Q: How can a nanobody cover a patch of exposed aromatic and aliphatic side chains while also satisfying the charges among them? That is the problem posed by this site on a formylglycine-generating enzyme family protein from Cyanobacteriota.

The target sequence is: MVQIPAGSFQMGFPEDEPGRSDDEGPQHQVSLPSFFMAQTPITQAQWAAVASWRPVGRDLKAQPAYFKGLNRLVEKVSWQEAQEFCLQLNERFNKRPGQGFSYGLPSEAQWEYACRAGSNTPFHFGATLTPDLANYDGNYTYGDGQKGAYREETTEVAIFPANQWGLHDMHGNVWEWCADHWHDSYNFAPDNHFPWLIPGAPEDHPRLLRGGSWVSLPRNCRSASRSHPRLDVFFLNLVGLRVVCLPHQGCSSNAARKPGG

The starting nanobody is: QVQLVESGGGLVQAGGSLRLSCAASGFAFRILGMGWYRQAPGKQRELVAAINLIGEPKYADFVKGRFTISRGNAKNTVYLQMNSLSVEDTAVYYCATLVLDLVLPRNELYWGQGTQVTVSS

Computed backbone of the complex, before any changes:
């Protein structure tokens, strides 16, 4: 866990960023309090340890991932399983309201803010991405970047350089779950750190993915790039998670606030 | 722009076999997964079998052991071998293909036109 500083940033694509999607706009300012974020995606060892604990709402498979390795990031987990992981962390370490830290999936705003680490470039590495900096399909380029390896698998966590705030694997490797419901644009998006939820949404409404995966093109790995699964059966082998932790004084019952409210 | 061509449906007696095929064609895409869904009259479309990018199969509980999904050498074609067919398998079978678009910055889901499978007693 590293501490992410309080601050504000411009969420979404810059006006001229190549490879943008219409769902990455309009750009808007978001203000966030300080929070803690895992330095890497959750490893298979970490997943297996938590999966051995008493379930809160569903059983977790101890070894769901296709690409095996204790220090590899976990994948093939649904959003509901990722949420159960966080619920089990809270049950273990935060048994009473107002004590300890609250674990959860990042909001989309928390994820992008932490990924950028103060940058306004397509990647926290700068204007380009190369396969020695991230795990993605290196047969394709972004901007003036060079071709390189296409690994066709996940890696161990943290084999690539961290960003300015000490976070690894924010670009590529696996898509990472966020808490938010999918919205087709940032029209009416909140300016705060809470997950953006749709009141009354059906249980199967899509959830946010960020970061890109080992199969992705480099443009899908940009800090601003967004996704959601269409059919889980084809997609979950590309998806993992990392967790955030807030001081327990937060108001979790107010996470789905309307804009301006 | 992806097109799916399905074939192999038809009429078969109970206990018989059919082999469905689906081929994806078009430009500038990468297949993330292919599979088969089915829809009987008055019912919701349901998963039958799927194969993901890495070739890992998944089957619905009701078809396990009777059906086998496989991928062709070109990886843009999927097959469903259906054995020990029963009247309950009568439905329209749809090919589904999830792709990564090599031009646009998102994935897309495509459905075939459907092929009728009818199992007579």
């Amino acid at each position: 866990m590293v501490q992410i500083p309080a601050g504000s940033f411009q969420m979404g694509f810059p006006e001229d960023e190549p490879g943008r999607s219409d769902d990455e706009g309009p750009q808007h300012q978001v203000s966030l309090p300080s929070f803690f974020m895992a330095q890497t995606p959750i490893t298979q060892a970490q997943w297996a340890a938590v999966a051995s604990w008493r379930p809160v709402g569903r059983d977790l498979k101890a070894q769901p991932a296709y690409f095996k390795g204790l220090n590899r990031l976990v994948e093939k987990v649904s959003w509901q399983e990722a949420q159960e992981f966080c619920l089990q962390l809270n049950e273990r370490f935060n048994k009473r309201p107002g004590q300890g830290f609250s674990y959860g999936l990042p909001s989309e705003a928390q994820w992008e803010y932490a990924c950028r680490a103060g940058s306004n470039t397509p990647f926290h590495f700068g204007a380009t991405l190369t396969p020695d900096l991230a795990n993605y399909d290196g047969n394709y380029t972004y901007g003036d970047g060079q071709k390189g390896a296409y690994r066709e698998e996940t890696t161990e966590v943290a084999i690539f350089p961290a960003n300015q705030w000490g976070l690894h694997d924010m670009h590529g490797n696996v898509w990472e779950w966020c808490a938010d419901h999918w919205h087709d644009s940032y029209n009416f998006a909140p300016d705060n750190h809470f997950p953006w939820l749709i009141p009354g949404a059906p249980e199967d409404h899509p959830r946010l993915l960020r970061g890109g995966s080992w199969v992705s093109l480099p443009r899908n790995c940009r800090s601003a790039s967004r996704s959601h699964p269409r059919l889980d059966v084809f997609f979950l082998n590309l998806v993992g998670l990392r967790v955030v932790c807030l001081p327990h004084q937060g108001c979790s019952s107010n996470a789905a606030r309307k804009p301006g409210g | 722009q992806v097109q799916l061509v399905e074939s192999g449906g038809g009429l078969v007696q109970a206990g018989g076999s059919l082999r469905l095929s689906c081929a994806a064609s078009g430009f500038a895409f990468r297949i993330l997964g292919m599979g088969w869904y089915r829809q009987a009259p008055g019912k919701q479309r349901e998963l039958v079998a799927a194969i993901n990018l890495i070739g890992e199969p998944k089957y619905a509980d009701f078809v396990k052991g009777r059906f086998t999904i496989s991928r062709g050498n070109a990886k843009n074609t999927v097959y469903l071998q259906m054995n020990s067919l029963s009247v309950e398998d009568t439905a329209v079978y749809y090919c589904a293909t999830l792709v990564l678009d090599l031009v646009l910055p998102r994935n897309e889901l495509y459905w075939g036109q459907g092929t009728q499978v009818t199992v007579s007693s």

A: We can compare variants of the binder, numbering residues sequentially along each chain rather than by an antibody scheme. All structures and binding outcomes here are computed predictions, not measurements.

Q: The first round is Leu102Trp, in the binder's CDR3. What happens?

A: Leu102 rests against target Tyr140 and Leu217, and its backbone hydrogen-bonds to target Arg219. With tryptophan, predicted binding is far weaker, so the start remains the working design. No reliable pose emerges, though the indole may simply be too bulky here.

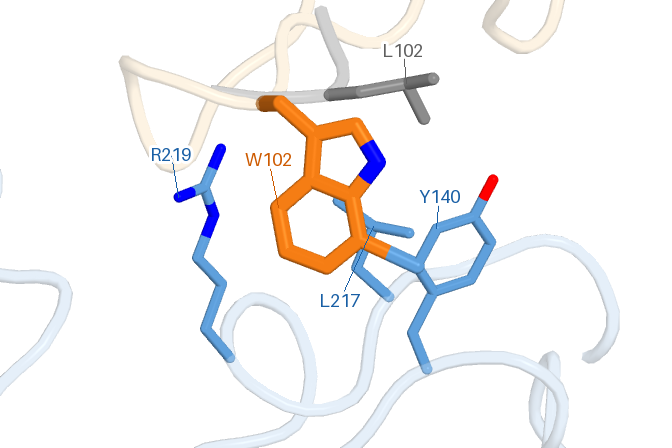
Leu102Trp near target Tyr140, Leu217 and Arg219, with the old side chain gray, the new one orange and target residues blue. These views use one predicted model apiece and draw its polar contacts as dashes; only those that persist from model to model count as bonds in the text.

Q: What about Arg30Lys, in CDR1?

A: Arg30 forms a salt bridge with target Asp137 and a hydrogen bond to the backbone of target Val215. Lysine comes out ahead in the prediction and is kept. It makes the same interactions, so the contacts alone do not explain its advantage.

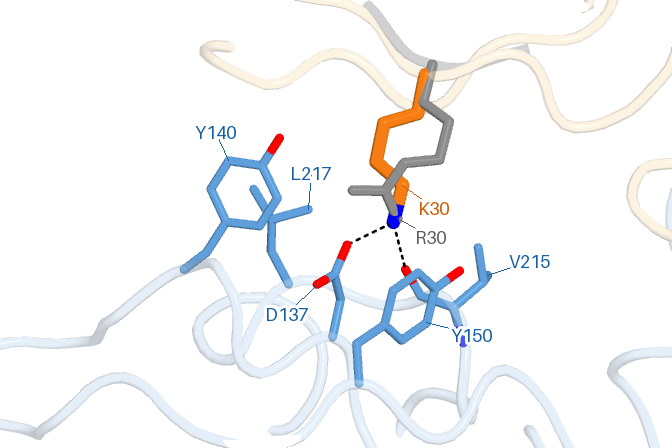
Arg30Lys beside target Asp137 and Val215.

Q: And Gly35Met together with Leu102Asp?

A: Gly35, in CDR1, only grazes target Phe234, while Leu102 lies on target Tyr140 and Leu217. The pair scores far below the working design and is dropped. Met35 reaches target Leu231 and Phe234, but binder Tyr37 and Leu98 lose packing, and Asp102 hardly meets the target. A charge probably suits leucine's nonpolar seat poorly, though either mutation could be responsible.

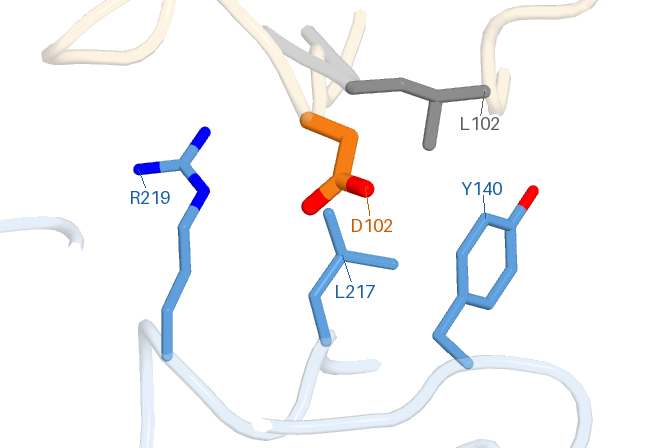
Leu102Asp with target Tyr140, Leu217 and Arg219.

Q: What does Gly33Met do?

A: This CDR1 glycine also just brushes target Phe234. The modelled interaction gets much weaker, so glycine stays. Met33 finds no lasting partner, and although binder Lys30 gains contacts, Ala50 loses target Val233 and Leu98 loses target Phe234. The added bulk may disturb the neighboring packing.

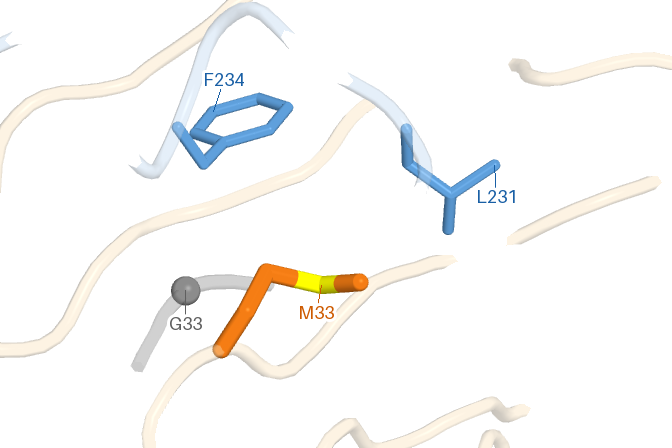
Gly33Met near target Leu231 and Phe234.

Q: How does Pro105Gly fare?

A: Pro105, in CDR3, leans on target Ser21. The glycine variant is predicted to bind more tightly and becomes the working design. Its backbone hydrogen-bonds to target Asn220, while backbone bonds from binder Asp101 and Leu102 to target Arg219, and from Asn107 to target Arg230, disappear. Freed from the proline ring, the loop may settle with less strain.

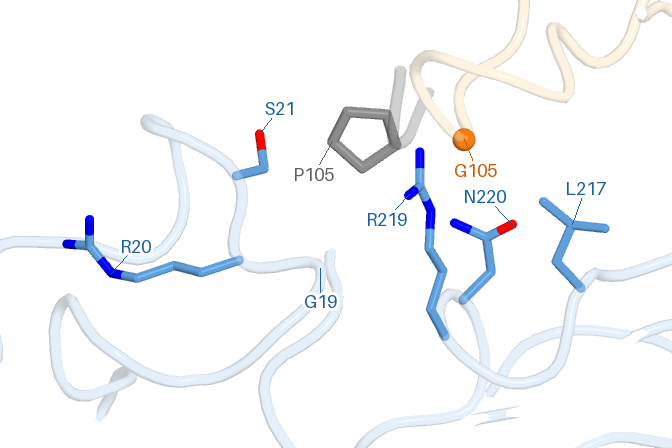
Pro105Gly among target Ser21, Arg219 and Asn220.

Q: Suppose Glu56Arg and Gly105Glu come together?

A: Glu56, in CDR2, touches target Tyr66 and pairs with target Lys76; Gly105 bonds to target Asn220. This variant comes out far behind in the prediction and is set aside. Glu105 keeps the backbone bond and adds a salt bridge to target Arg219, but Arg56 puts a positive charge beside Lys76. Repulsion is a plausible cause, as is the loss of glycine's flexibility.

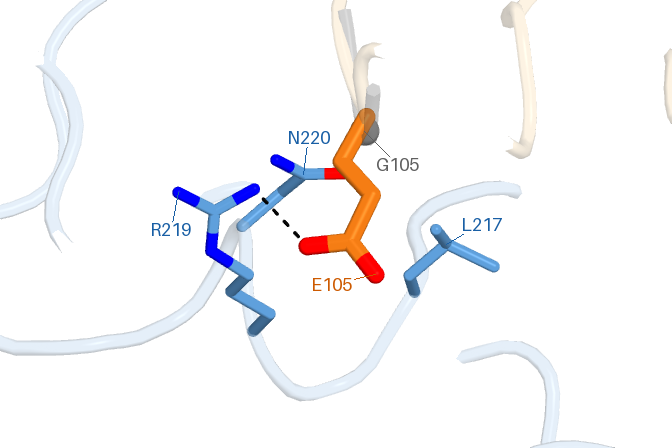
Gly105Glu with target Leu217, Arg219 and Asn220.

Q: What about Gly35Met paired with Val103Gln?

A: Gly35 sits at the edge of target Phe234, and the backbone of Val103, in CDR3, bonds to target Arg219. Predicted binding is weaker, and neither mutation is kept. Gln103 preserves that bond. Met35 contacts target Leu231 as binder Tyr37 loses it, just as in the earlier pairing. That suggests crowding, although methionine is never tested alone here.

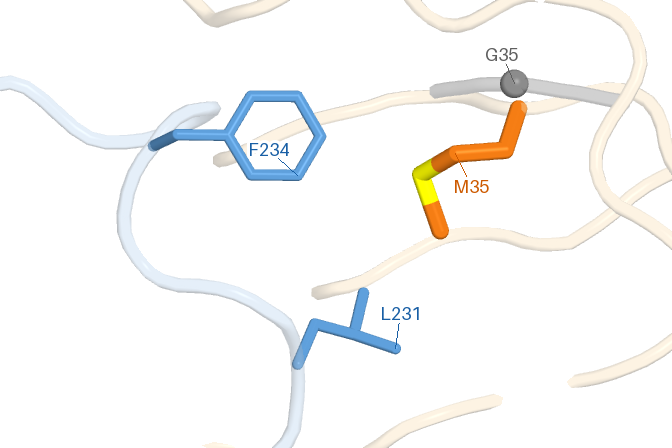
Gly35Met beside target Leu231 and Phe234.

Q: And Lys30His?

A: Lys30 links target Asp137 and the backbone of target Val215. Histidine scores below it, so lysine stays. His30 trades both interactions for a hydrogen bond to target Tyr140. Shorter and mostly uncharged, it probably cannot do the job that lysine and arginine share.

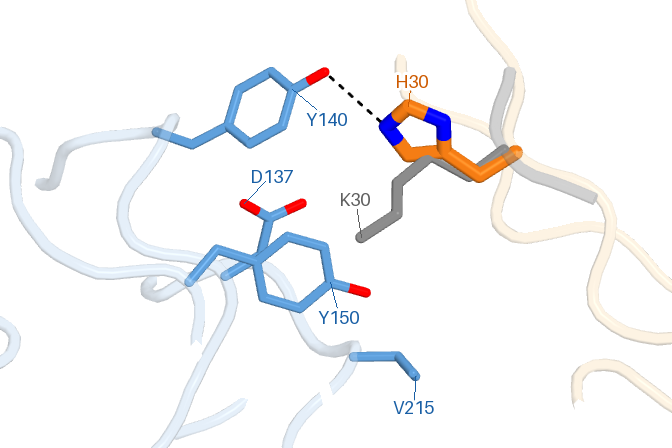
Lys30His with target Asp137, Tyr140 and Val215.

Q: What comes of Ala96Leu, at the base of CDR3?

A: Ala96 has only glancing contact with target Phe234. Predicted binding is essentially unchanged, and the working design retains alanine. Leu96 packs against Phe234, but binder Leu98 loses target Phe235, so gain and loss may cancel.

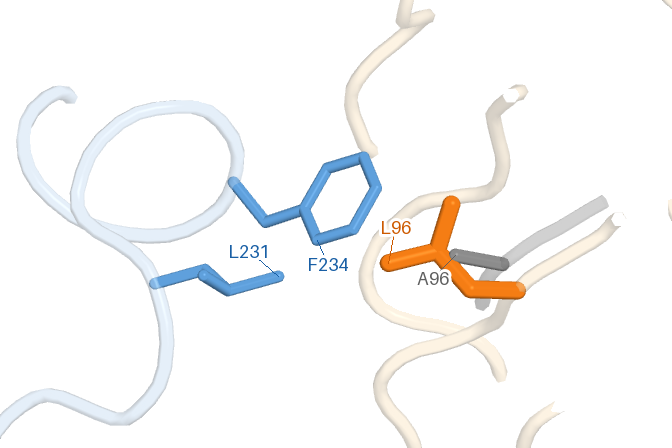
Ala96Leu near target Leu231 and Phe234.

Q: How about the round combining Leu53Ile and Leu109Ala?

A: Leu53, in CDR2, covers target Trp214 and Val215, and Leu109, in CDR3, meets target Leu231. The modelled interaction gets stronger, and both mutations carry forward. Each new residue keeps the same partners, and binder Asn107 regains its backbone bond to target Arg230. The loops may fit more comfortably, but neither mutation can be credited separately.

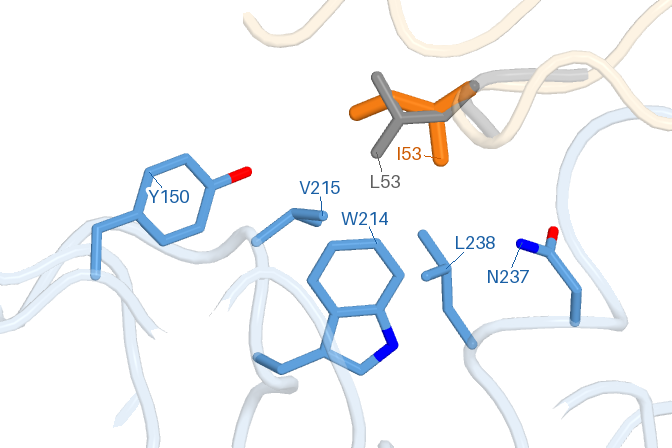
Leu53Ile beside target Trp214 and Val215.

Q: What does Glu56Tyr do?

A: Glu56 combines packing against target Tyr66 with a salt bridge to target Lys76. The tyrosine variant is predicted to bind more weakly and is dropped. It still touches Tyr66, but the bridge is gone, and binder Leu32 loses target Phe235. As with arginine here, the result suggests that the negative charge matters.

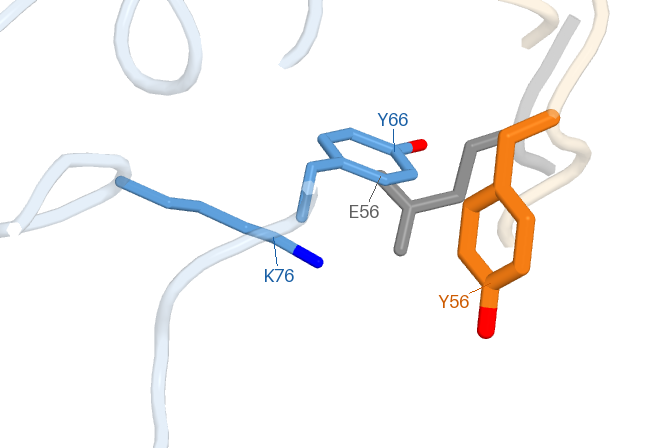
Glu56Tyr with target Tyr66 and Lys76.

Q: And Ala50Trp with Arg106Leu?

A: Ala50, in CDR2, nestles against target Val233 and Phe234, whereas Arg106, in CDR3, has no consistent partner. The pair comes out behind in the prediction and is not adopted. Trp50 contacts target Leu231 and Val233, and Leu106 skims target Ser21. Some contacts appear elsewhere, but binder Leu32, Lys58 and Leu98 lose packing. The large ring may displace its neighbors, though its effect is not isolated.

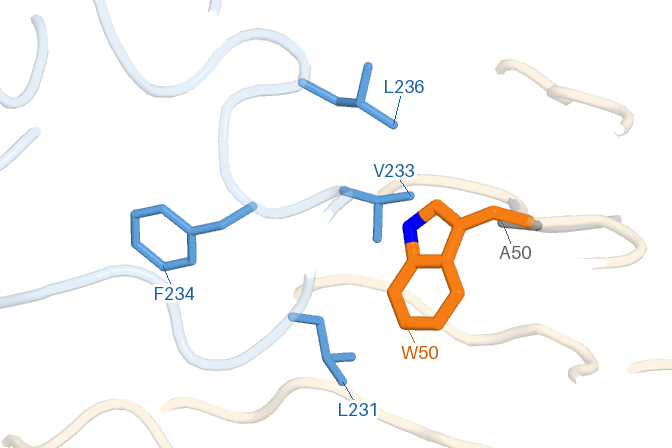
Ala50Trp among target Leu231, Val233 and Phe234.

Q: What happens with Ile54Gln and Leu100Ala?

A: Ile54, in CDR2, lies across target Tyr66 and Phe67, and Leu100, in CDR3, against target Leu217. Predicted binding is far weaker, so both stay as they are. Gln54 retains only Tyr66, Ala100 scarcely reaches Leu217, and the pose shifts. Binder Lys58 gains a salt bridge to target Asp232, which apparently cannot make up for thinner hydrophobic contact in both loops.

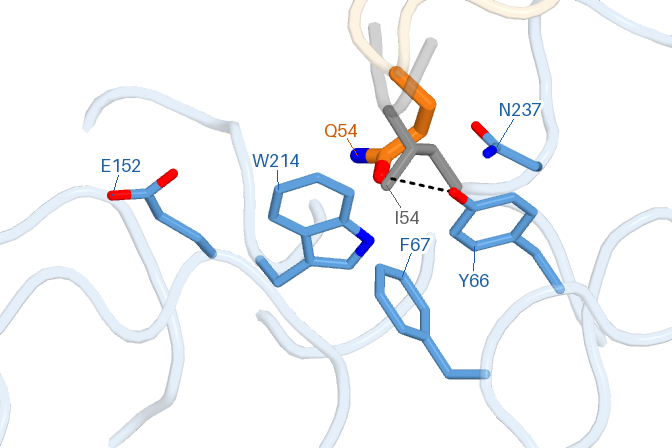
Ile54Gln near target Tyr66, Phe67 and Trp214.

Q: How does Asn107Asp compare?

A: Asn107 rests on target Phe235 and bonds through its backbone to target Arg230. The variant scores about level with the working design, which keeps asparagine. Aspartate preserves both contacts, probably because it is similar in shape and neither contact needs the side-chain amide.

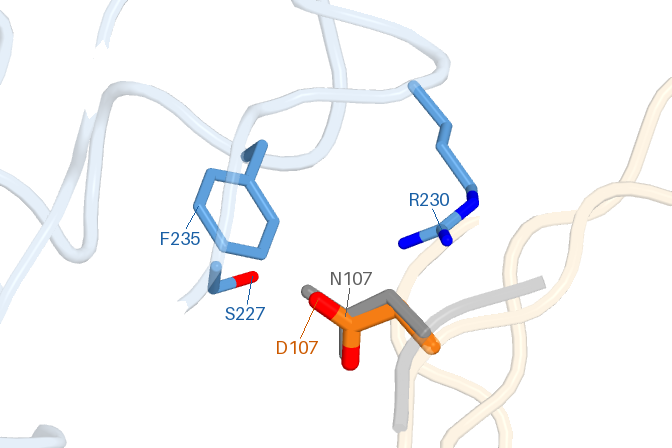
Asn107Asp with target Ser227, Arg230 and Phe235.

Q: What about Met34Phe, in CDR1?

A: Met34 makes only marginal contact with target Phe234. The modelled interaction gets far weaker, and methionine stays. There is no dependable pose from which to read a cause. This position usually points into a nanobody's core, so a rigid ring might distort the support for CDR1.

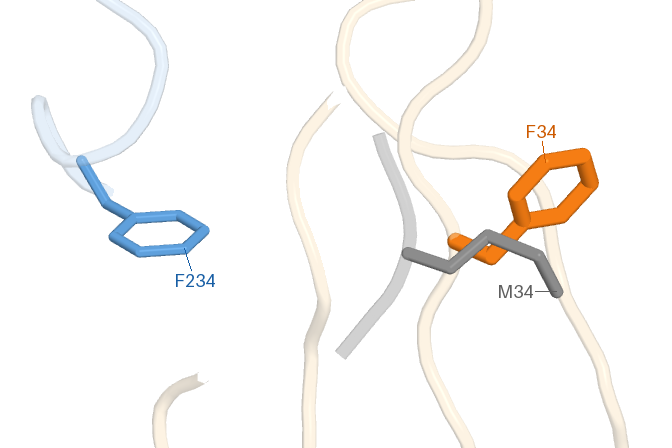
Met34Phe near target Phe234.

Q: And Ala96Leu on the present working design?

A: Ala96 now lightly touches target Leu231 and Phe234. This time leucine scores below alanine and is left out. It packs against both, and binder Glu108 gains a salt bridge to target Arg230, but Ala109 and Trp111 lose target Leu231, and Leu47 loses target Val233. The arrival of Ile53 and Ala109 seems to have changed how well this bulk is tolerated.

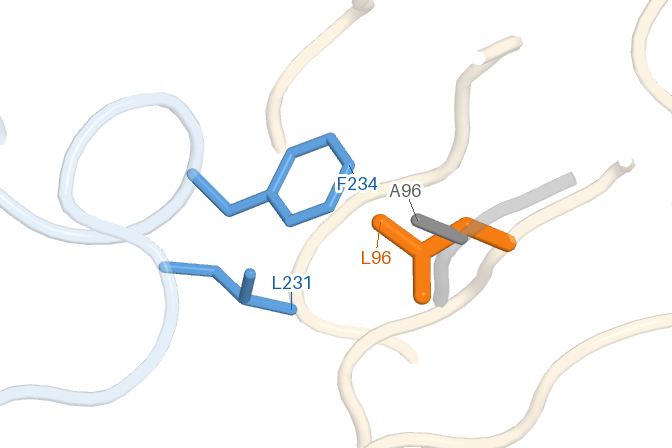
Ala96Leu beside target Leu231 and Phe234.

Q: Which design is best overall?

A: The one carrying Arg30Lys, Leu53Ile, Pro105Gly and Leu109Ala. It is predicted to bind far more tightly than the start, with a confidently modelled interface.

Its sequence is: QVQLVESGGGLVQAGGSLRLSCAASGFAFKILGMGWYRQAPGKQRELVAAINIIGEPKYADFVKGRFTISRGNAKNTVYLQMNSLSVEDTAVYYCATLVLDLVLGRNEAYWGQGTQVTVSS

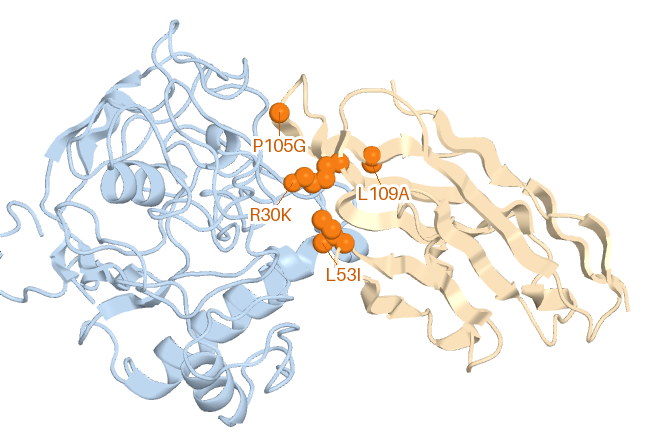
The final complex, with the target pale blue, the binder pale orange and side chains that differ from the start as orange spheres.

Q: So what does this target want from a binder?

A: The predictions favor aliphatic side chains over its nonpolar surface: Ile53 on target Trp214 and Val215, Ile54 on target Tyr66 and Phe67, Leu98 on target Phe234 and Phe235, and Leu100 and Leu102 on target Leu217. They also favor complementary charges, with Lys30 facing target Asp137 and Glu56 facing target Lys76. The CDR3 backbone supplies hydrogen bonds to target Arg219, Asn220 and Arg230, with glycine preferred at binder position 105.

They disfavor removing those charges, and variants that make the aliphatic contacts polar. Extra bulk at binder positions 33, 34 and 102 is best avoided, and probably at 35 and 50 too, though that evidence comes from paired mutations. Near target Leu231 and Phe234, the favored design keeps small residues such as Ala50, Ala96 and Ala109, and a larger side chain there tends to cost its neighbors their contacts.